Varying an antibody Fv against a Romboutsia protein

Our target is a Romboutsia protein annotated as containing a putative Se/S carrier protein-like domain, and the sequence we use may be just one domain of it.

Target sequence: MNEMYIVSFNSTHHAIRLDKLLGEASVRATTLPTPREITASCGISIRFLYEDIEKVKAILAENNIEYKGIYKIIRLENGTKEVENIG

The site we are looking at takes in one face of a helix, several strands and the loops around them. Our binder is an antibody Fv, with a heavy and a light variable domain.

Starting design: VH: EVQLVESGGGLVKPGGSLRLSCAASGFDFEGYYMHWVRQTPEKRLEWVATILYVDSDIYFPDSVKGRFTISRDNAKNSLYLQMNSLRAEDTAVYYCARKNLNLDGNPVQVIVVWGQGTTVTVSS VL: DIVMTQTPLSLSVTPGQPASISCKSSQRVDLMGEYQMLNWYLQKPGQSPQLLIYYASNRASGVPDRFSGSGSGTDFTLKISRVEAEDVGVYYCMQDLEYPYTFGGGTKVEIK

Predicted structure:
């Protein structure tokens, strides 16, 4: 796996809300500590598949869920990681 | 305080059916992923089923897919496993299990809470 | 399916001596080389499994510091620095990277 997509949060409450709504919509989701490339402090992120990005965005908007950002993370051939804010 | 109690195990003939129940207490049941894991007589652990927050978001290994159904009743704090077309290899102790949402300040989902198990024996 | 292979199948250990258990996966069980989706459980005699180590190296709350986990990718190790009588039981590794979730075959640890 050379890339992944996450929604990052400052609040555990909002992350749990998103995870519940994604499960109800049959969107696969995994809870992870936010990568250090995104924040130096503890944070929570929800990993999802890129094919579900529009569903994830719609659910976030329809339910007014607060989040830090949506990120694409790529592992390069030299082992370093690039982070792109995509929402 | 957090407890999972399985019931409904027993002796059943091949081809038969059995419904297992798991009563949850001491936590907000509807906020957690729930699982069934079985332990064979040879002491191997096998994941059997996962249900997320709703009955439509369920997962099974190929060995039980199409024969087993998992469901939950959040009003009764209960998890169920319906087992049909039972085979001798389904003989096991069946555990109900809960993934935690956060563990020791780390935002990870890991199976932590297990019930005591209920025994299913499928025999001639 | 990701096959998890544990070695040895059993250990007989003198109290106070170290023990080491290997778990190898047929495929990598990491996300991006960072999140090692490998957990360790102990099942003591007559009990249900209990979590010892999550994500390869993090001790669960209440687990003594004589337990440590290490490894990445496909190769993982659980170490007990000084085995005590209460450490007797069967140890299992588990990957939860992808369905079907799979366990190692178990390693029985006993006191001689």
């Amino acid at each position: 796996m050379n890339e992944m997509y996450i929604v990052s949060f400052n609040s555990t409450h909002h992350a749990i809300r998103l995870d519940k709504l994604l499960g109800e919509a049959s969107v696969r989701a995994t809870t992870l500590p936010t990568p250090r490339e995104i924040t130096a402090s503890c944070g929570i992120s929800i990993r999802f598949l890129y094919e579900d990005i529009e569903k994830v965005k719609a659910i976030l908007a329809e339910n007014n869920i607060e989040y830090k950002g949506i990120y694409k993370i790529i592992r390069l051939e030299n082992g370093t990681k690039e982070v792109e804010n995509i929402g | 305080e957090v407890q999972l109690v399985e019931s409904g195990g027993g002796l059943v003939k091949p081809g038969g059916s059995l419904r297992l129940s798991c009563a949850a207490s001491g936590f907000d049941f509807e906020g957690y992923y729930m699982h069934w894991v079985r332990q064979t007589p040879e002491k191997r652990l096998e994941w059997v089923a996962t249900i997320l927050y709703v009955d439509s978001d369920i997962y099974f290994p190929d060995s039980v897919k199409g024969r087993f159904t998992i469901s939950r009743d959040n009003a009764k704090n209960s998890l169920y496993l319906q087992m049909n077309s039972l085979r001798a290899e389904d003989t096991a102790v069946y555990y109900c299990a809960r993934k935690n949402l956060n563990l020791d300040g780390n935002p990870v989902q890991v199976i932590v809470v297990w019930g005591q198990g209920t025994t299913v024996t499928v025999s001639s | 399916d990701i096959v998890m292979t544990q070695t040895p199948l059993s250990l007989s250990v003198t109290p106070g001596q170290p023990a080491s258990i290997s778990c190898k996966s047929s495929q990598r069980v990491d996300l991006m080389g960072e999140y090692q989706m490998l957990n360790w459980y102990l099942q003591k005699p007559g009990q249900s499994p209990q979590l010892l180590i999550y994500y390869a190296s993090n001790r669960a709350s209440g687990v003594p510091d004589r337990f440590s986990g290490s490894g990445s990718g496909t190769d993982f190790t659980l170490k007990i620095s000084r085995v005590e009588a209460e450490d007797v039981g069967v140890y299992y590794c588990m990957q939860d990277l992808e369905y079907p979730y799979t366990f190692g075959g178990g390693t029985k640890v006993e006191i001689k």

Residues are numbered sequentially along each chain, without an antibody numbering scheme. None of these binders has been made or tested, so every structure and every effect on binding is a prediction. Each trial mutates the running best and is compared with it.

1. We begin with heavy Y53L. In silico, this variant's affinity improves over the starting design. The start cannot be placed on the target with any confidence, so we cannot say what the tyrosine does there. The leucine, in CDR-H2, lies against Asp19 and Lys20 of the target helix, where it plausibly suits the carbon portions of those charged side chains. We carry it forward.

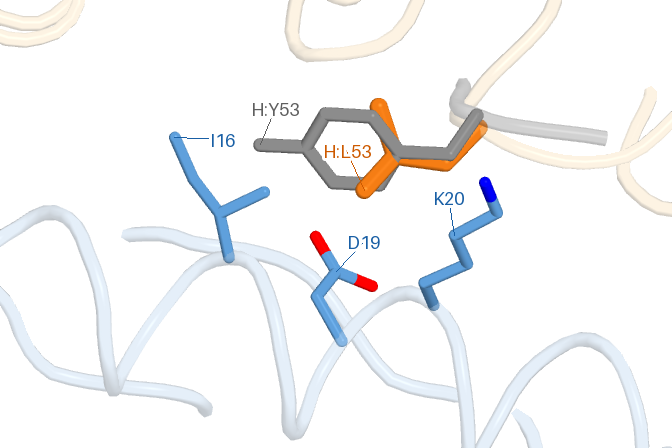
Heavy Y53L beside target Ile16, Asp19 and Lys20, with the old binder laid onto the new pose, the old side chain gray, the new one orange and target residues blue. Each close-up shows one of several predicted models, with close polar atoms joined by dashes; only those that persist from model to model count as bonds in the text.

2. Predicted affinity after heavy Q109N, in CDR-H3, stands above that of the running best. Glutamine rests against target Leu32 and Pro33, whereas asparagine sits against target Thr31 and hydrogen bonds to its backbone. The shorter side chain seems to put its amide at a better distance from the strand. Heavy Leu103 also picks up target Gly43 and Ile44, though some packing is lost elsewhere. We keep the asparagine.

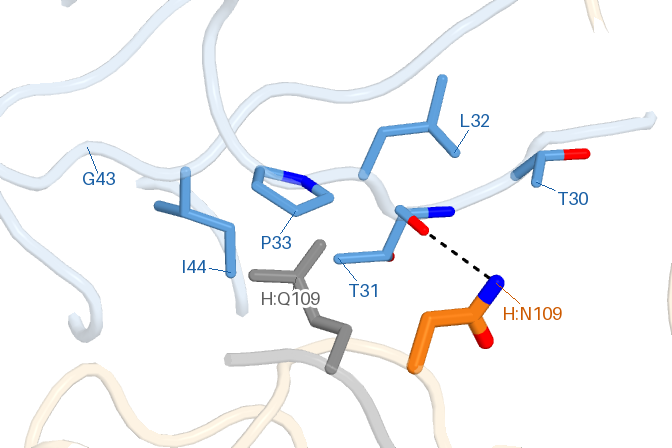
Heavy Q109N with target Thr31, Leu32, Pro33 and their neighbours.

3. Carrying light D30W, in CDR-L1, the binder is predicted to bind far more weakly than the running best. Aspartate only grazes target Arg75, and tryptophan finds no lasting partner. Meanwhile CDR-H3 shifts its contacts: heavy Pro107 gains some, while heavy Leu101 leaves target Thr31 and heavy Leu103 leaves target Gly43 and Ile44. Losing a negative charge near arginine may matter, but the local contacts hardly explain so large a drop. Aspartate stays.

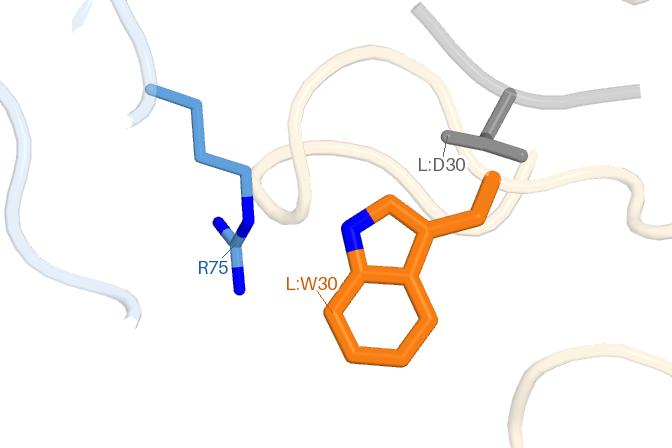
Light D30W near target Arg75.

4. With heavy L53F, computed affinity declines sharply relative to the running best. Phenylalanine meets the same target residues as leucine now does, Ile16, Asp19 and Lys20, but neighbouring heavy Val54 loses touch with target Gly23. Perhaps a ring is too bulky to let this loop settle against the helix, which would also fit the tyrosine we started with. We stay with leucine.

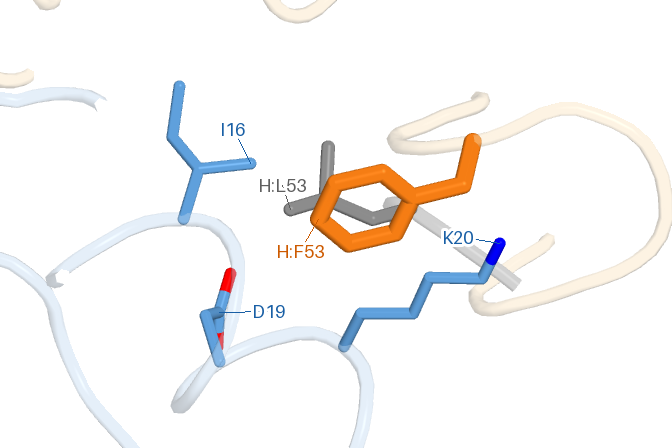
Heavy L53F with target Ile16, Asp19 and Lys20.

5. Modelled affinity after heavy L52K, also in CDR-H2, stands above that of the running best. Leucine has no consistent contact with the target, while lysine donates a hydrogen bond to the backbone of target Ala29, probably thanks to its reach and polar tip. Elsewhere, heavy Asn102 meets target Thr12, and heavy Asp57 comes close to the like charge of target Asp19. Lysine joins the running best.

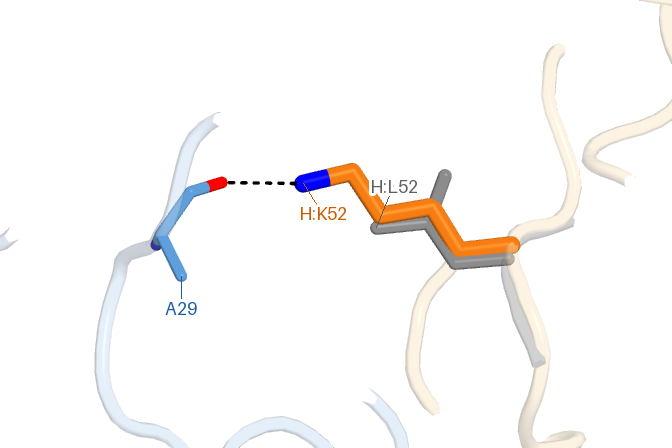
Heavy L52K beside target Ala29.

6. Carrying heavy K52V, the binder is expected to bind less well than the running best. The hydrogen bond to target Ala29 disappears, and valine merely brushes target Asp19. Like leucine, it has no side-chain donor, which supports the idea that this position rewards a polar group able to reach the backbone. We retain lysine.

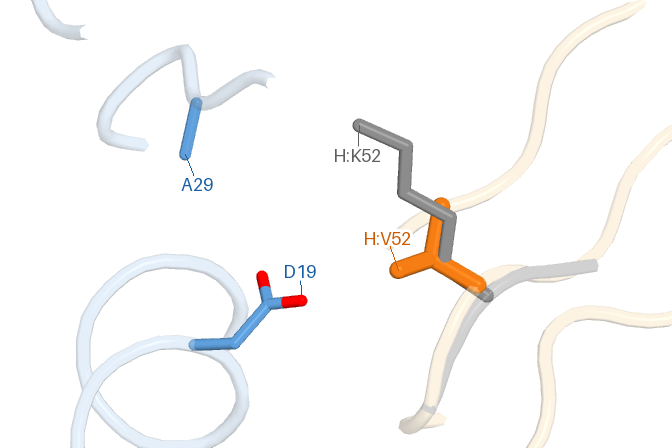
Heavy K52V with target Asp19 and Ala29.

7. In silico, the light Y35V variant's affinity is about on par with the running best. This CDR-L1 tyrosine lies against target Met4, Leu32 and Pro33 and hydrogen bonds to the Pro33 backbone; valine only skims Leu32. Its neighbours may compensate, since light Glu34 gains contact with target Met4 and Pro35, and the backbone of light Met32 hydrogen bonds to target Lys81. Tyrosine remains.

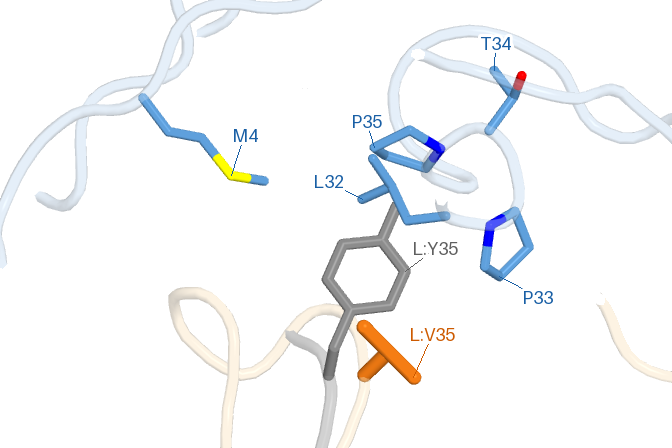
Light Y35V among target Met4, Leu32, Pro33 and Pro35.

8. Predicted affinity after heavy Y33V and light G33N together stands roughly level with that of the running best. In CDR-H1, tyrosine hydrogen bonds to target Asp19 and Thr31, while valine holds on to nothing. In CDR-L1, glycine and asparagine both sit at the fringe, near target Arg75. A new salt bridge from heavy Lys52 to target Asp19 may offset the lost bonds, but we cannot separate the mutations' effects. Neither is kept.

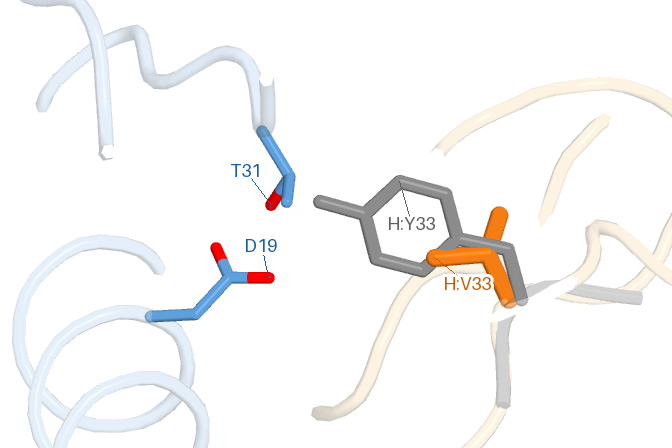
Heavy Y33V with target Asp19 and Thr31.

9. Carrying light L31S, in CDR-L1, the binder is impaired in predicted binding relative to the running best. Leucine nestles against target Leu32 and Arg47, but serine scarcely reaches Leu32, and light Tyr35 loses that target residue too. A small polar side chain probably leaves this patch of carbon poorly covered. We set serine aside.

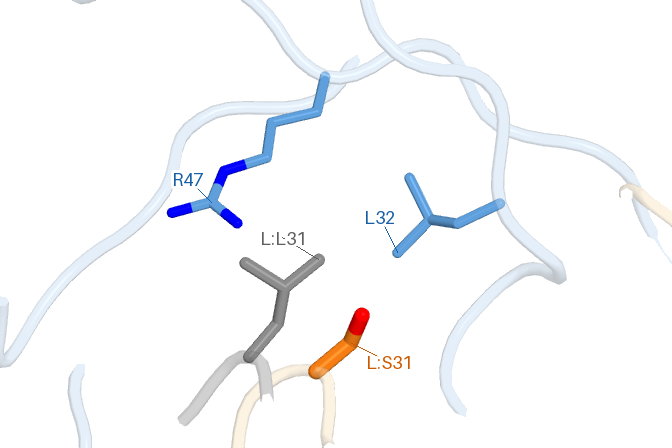
Light L31S beside target Leu32 and Arg47.

10. For light M32F, computed affinity is comparable to the running best. Methionine and phenylalanine cover the same patch, target Asn2 through Met4 and Ile73 through Arg75, and the mutant adds a hydrogen bond from its backbone to Arg75. In this setting either large hydrophobic side chain appears to serve, and we continue with methionine.

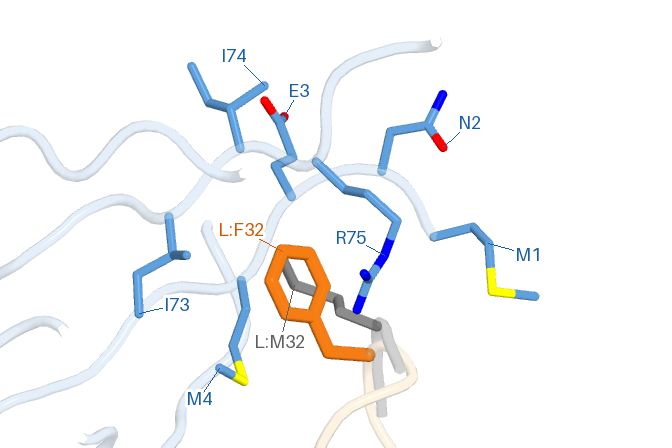
Light M32F with target Met1 through Met4 and Ile73 through Arg75.

11. Modelled affinity after heavy L103D, in CDR-H3, stands about level with that of the running best. Leucine touches target Cys42, Gly43 and Ile44, and its backbone hydrogen bonds to target Thr12. Aspartate keeps only Cys42. The contacts do not explain why that loss is tolerated, and leucine stays in place.

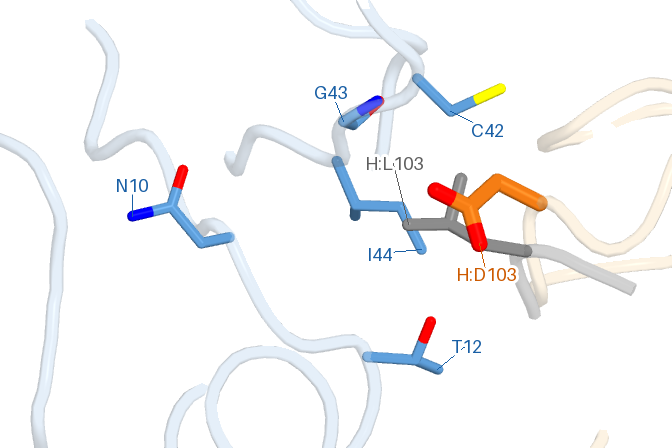
Heavy L103D near target Thr12, Cys42, Gly43 and Ile44.

12. Carrying heavy K99T and light L31I, the binder is predicted to bind better than the running best. At heavy position 99, in CDR-H3, neither side chain steadily engages the target. The light-chain isoleucine meets target Leu32 and Arg47, just as leucine does. A change in loop support or a snugger hydrophobic fit is conceivable, but the contacts give no clear reason, and neither mutation can take the credit alone. Both go forward.

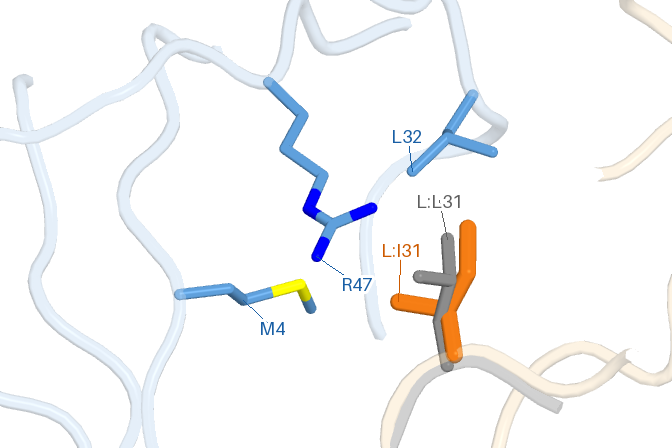
Light L31I with target Met4, Leu32 and Arg47.

13. In silico, the affinity of the variant with heavy G31R and heavy D57I falls far below the running best. Arginine in CDR-H1, like glycine, only grazes target Ile16. Isoleucine in CDR-H2 removes the like charge near target Asp19, keeps Gly23 and adds Lys20, and heavy Lys52 gains a salt bridge to Asp19. However, heavy Tyr33 loses its hydrogen bond to target Thr31, and both it and heavy Leu53 lose packing against Asp19. That disturbance may outweigh the gains, though we cannot assign it to either mutation. We drop both.

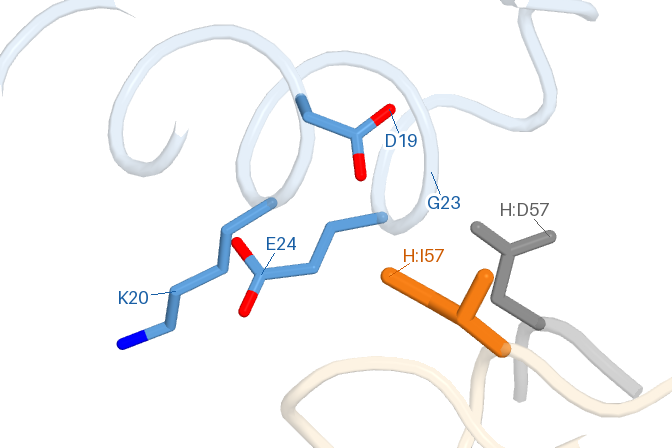
Heavy D57I alongside target Asp19, Lys20, Gly23 and Glu24.

14. Predicted affinity after light I31F stands below that of the running best. The ring keeps target Arg47 but trades target Leu32 for Thr30, and light Met37 also loses Leu32. Taken with the serine variant, this suggests that the position needs a medium-sized aliphatic side chain that stays against Leu32. We keep isoleucine.

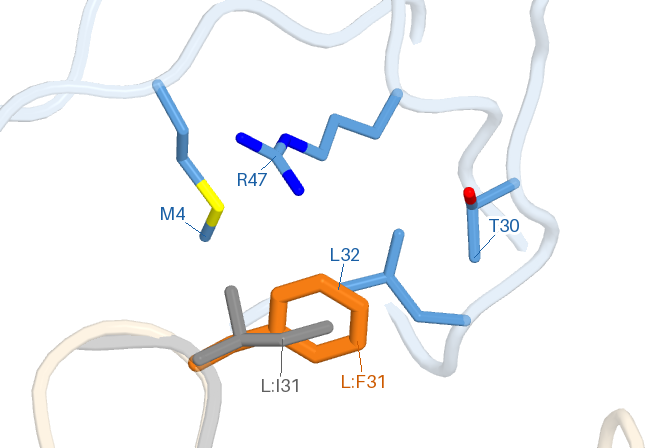
Light I31F among target Met4, Thr30, Leu32 and Arg47.

15. Carrying heavy N109Q, the binder is expected to bind more weakly than the running best. Glutamine still touches target Thr31 but lacks asparagine's hydrogen bond to its backbone, and heavy Tyr33 and Leu101 lose their contacts with Thr31 as well. We have now seen this swap in both directions, and both suggest that the extra methylene misplaces the amide. Asparagine stays.

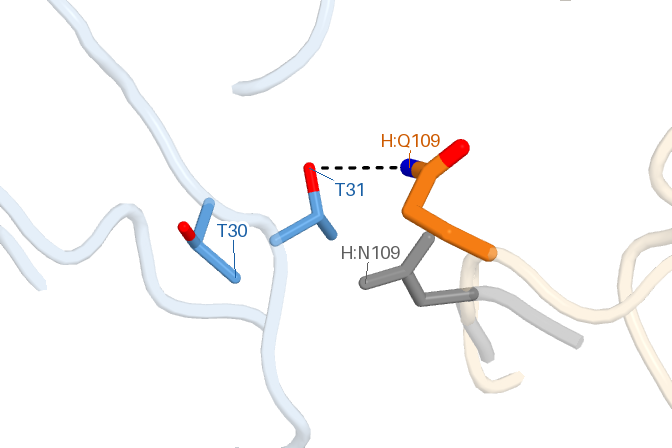
Heavy N109Q beside target Thr30 and Thr31.

16. We return to light M32F, now alongside heavy Thr99 and light Ile31, and computed affinity declines relative to the running best. Phenylalanine again covers methionine's patch, here including target Lys81, and adds the backbone hydrogen bond to target Arg75. But light Met37 loses target Leu32, and heavy Asn109 loses packing against target Thr31. The rigid ring may be harder to accommodate in this background than in the earlier one. We retain methionine.

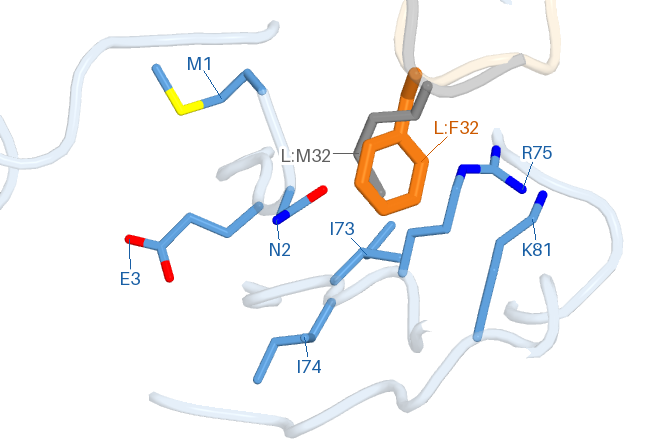
Light M32F with target Asn2, Glu3, Ile73 through Arg75 and Lys81.

17. Modelled affinity after light D96N, in CDR-L3, stands essentially level with that of the running best. Neither aspartate nor asparagine makes a lasting contact with the target, so this charge seems to matter little to the interface. The mutation is not carried forward.

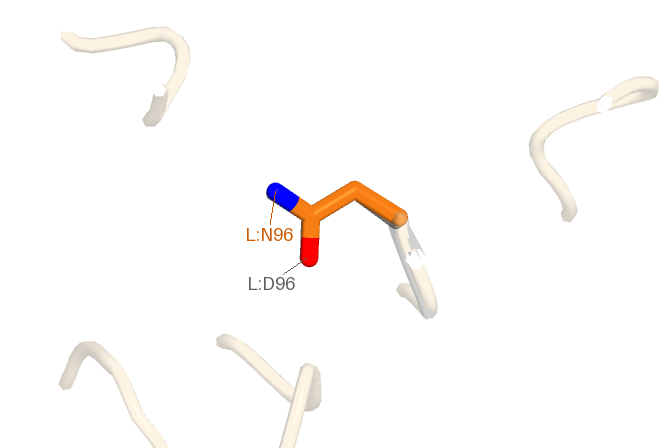
Light D96N, with no target residue close enough to be drawn.

18. Carrying heavy V54R, in CDR-H2, the binder is severely impaired in predicted binding relative to the running best. Valine fits against target Lys20, Gly23 and Glu24. Arginine forms a salt bridge with Glu24 but gives up Gly23, as does heavy Asp57, and light Ile31 loses target Arg47. Glycine lets a partner come very close to a helix, and a long side chain probably spoils that approach. We keep valine.

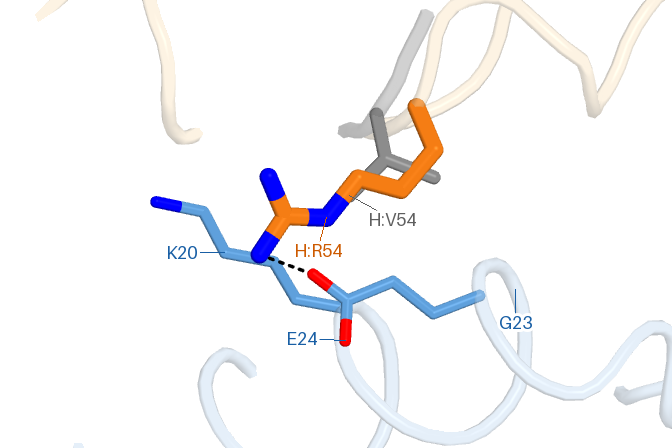
Heavy V54R with target Lys20, Gly23 and Glu24.

The best design overall is the one from trial 12, which carries heavy L52K, Y53L, K99T and Q109N together with light L31I. Its predicted binding is far better than that of the start, and its interface is modelled with confidence.

Final design: VH: EVQLVESGGGLVKPGGSLRLSCAASGFDFEGYYMHWVRQTPEKRLEWVATIKLVDSDIYFPDSVKGRFTISRDNAKNSLYLQMNSLRAEDTAVYYCARTNLNLDGNPVNVIVVWGQGTTVTVSS VL: DIVMTQTPLSLSVTPGQPASISCKSSQRVDIMGEYQMLNWYLQKPGQSPQLLIYYASNRASGVPDRFSGSGSGTDFTLKISRVEAEDVGVYYCMQDLEYPYTFGGGTKVEIK

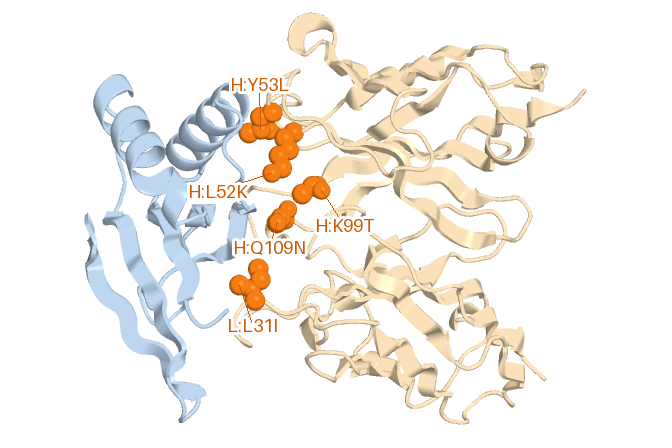
The whole final complex, with the target pale blue, the binder pale orange and the side chains that differ from the start as orange spheres.

So what does this target want from a binder? Along its helix, the predictions favor aliphatic side chains of modest size: heavy Leu53 against target Ile16, Asp19 and Lys20, and heavy Val54 close over target Gly23. Where the target offers backbone, they favor polar groups with suitable reach, namely heavy Lys52 for target Ala29 and heavy Asn109 for target Thr31.

Around target Leu32 and Pro33, the model shows a hydrophobic cover that includes heavy Val108 and light Ile31, Tyr35 and Met37. Light position 31 does best with leucine or isoleucine, the latter favored in combination with heavy Thr99. Flexible methionine is the safer choice at light position 32, spanning the target's two terminal regions. Heavy Leu103 and light Tyr35 appear more forgiving than their contacts suggest.

The predictions argue against aromatic rings at heavy position 53 and light positions 30 and 31, against serine at light position 31, and against purely hydrophobic residues at heavy position 52. They also disfavor glutamine at heavy position 109 and arginine at heavy position 54, where a close fit to the helix appears to be worth more than an added salt bridge.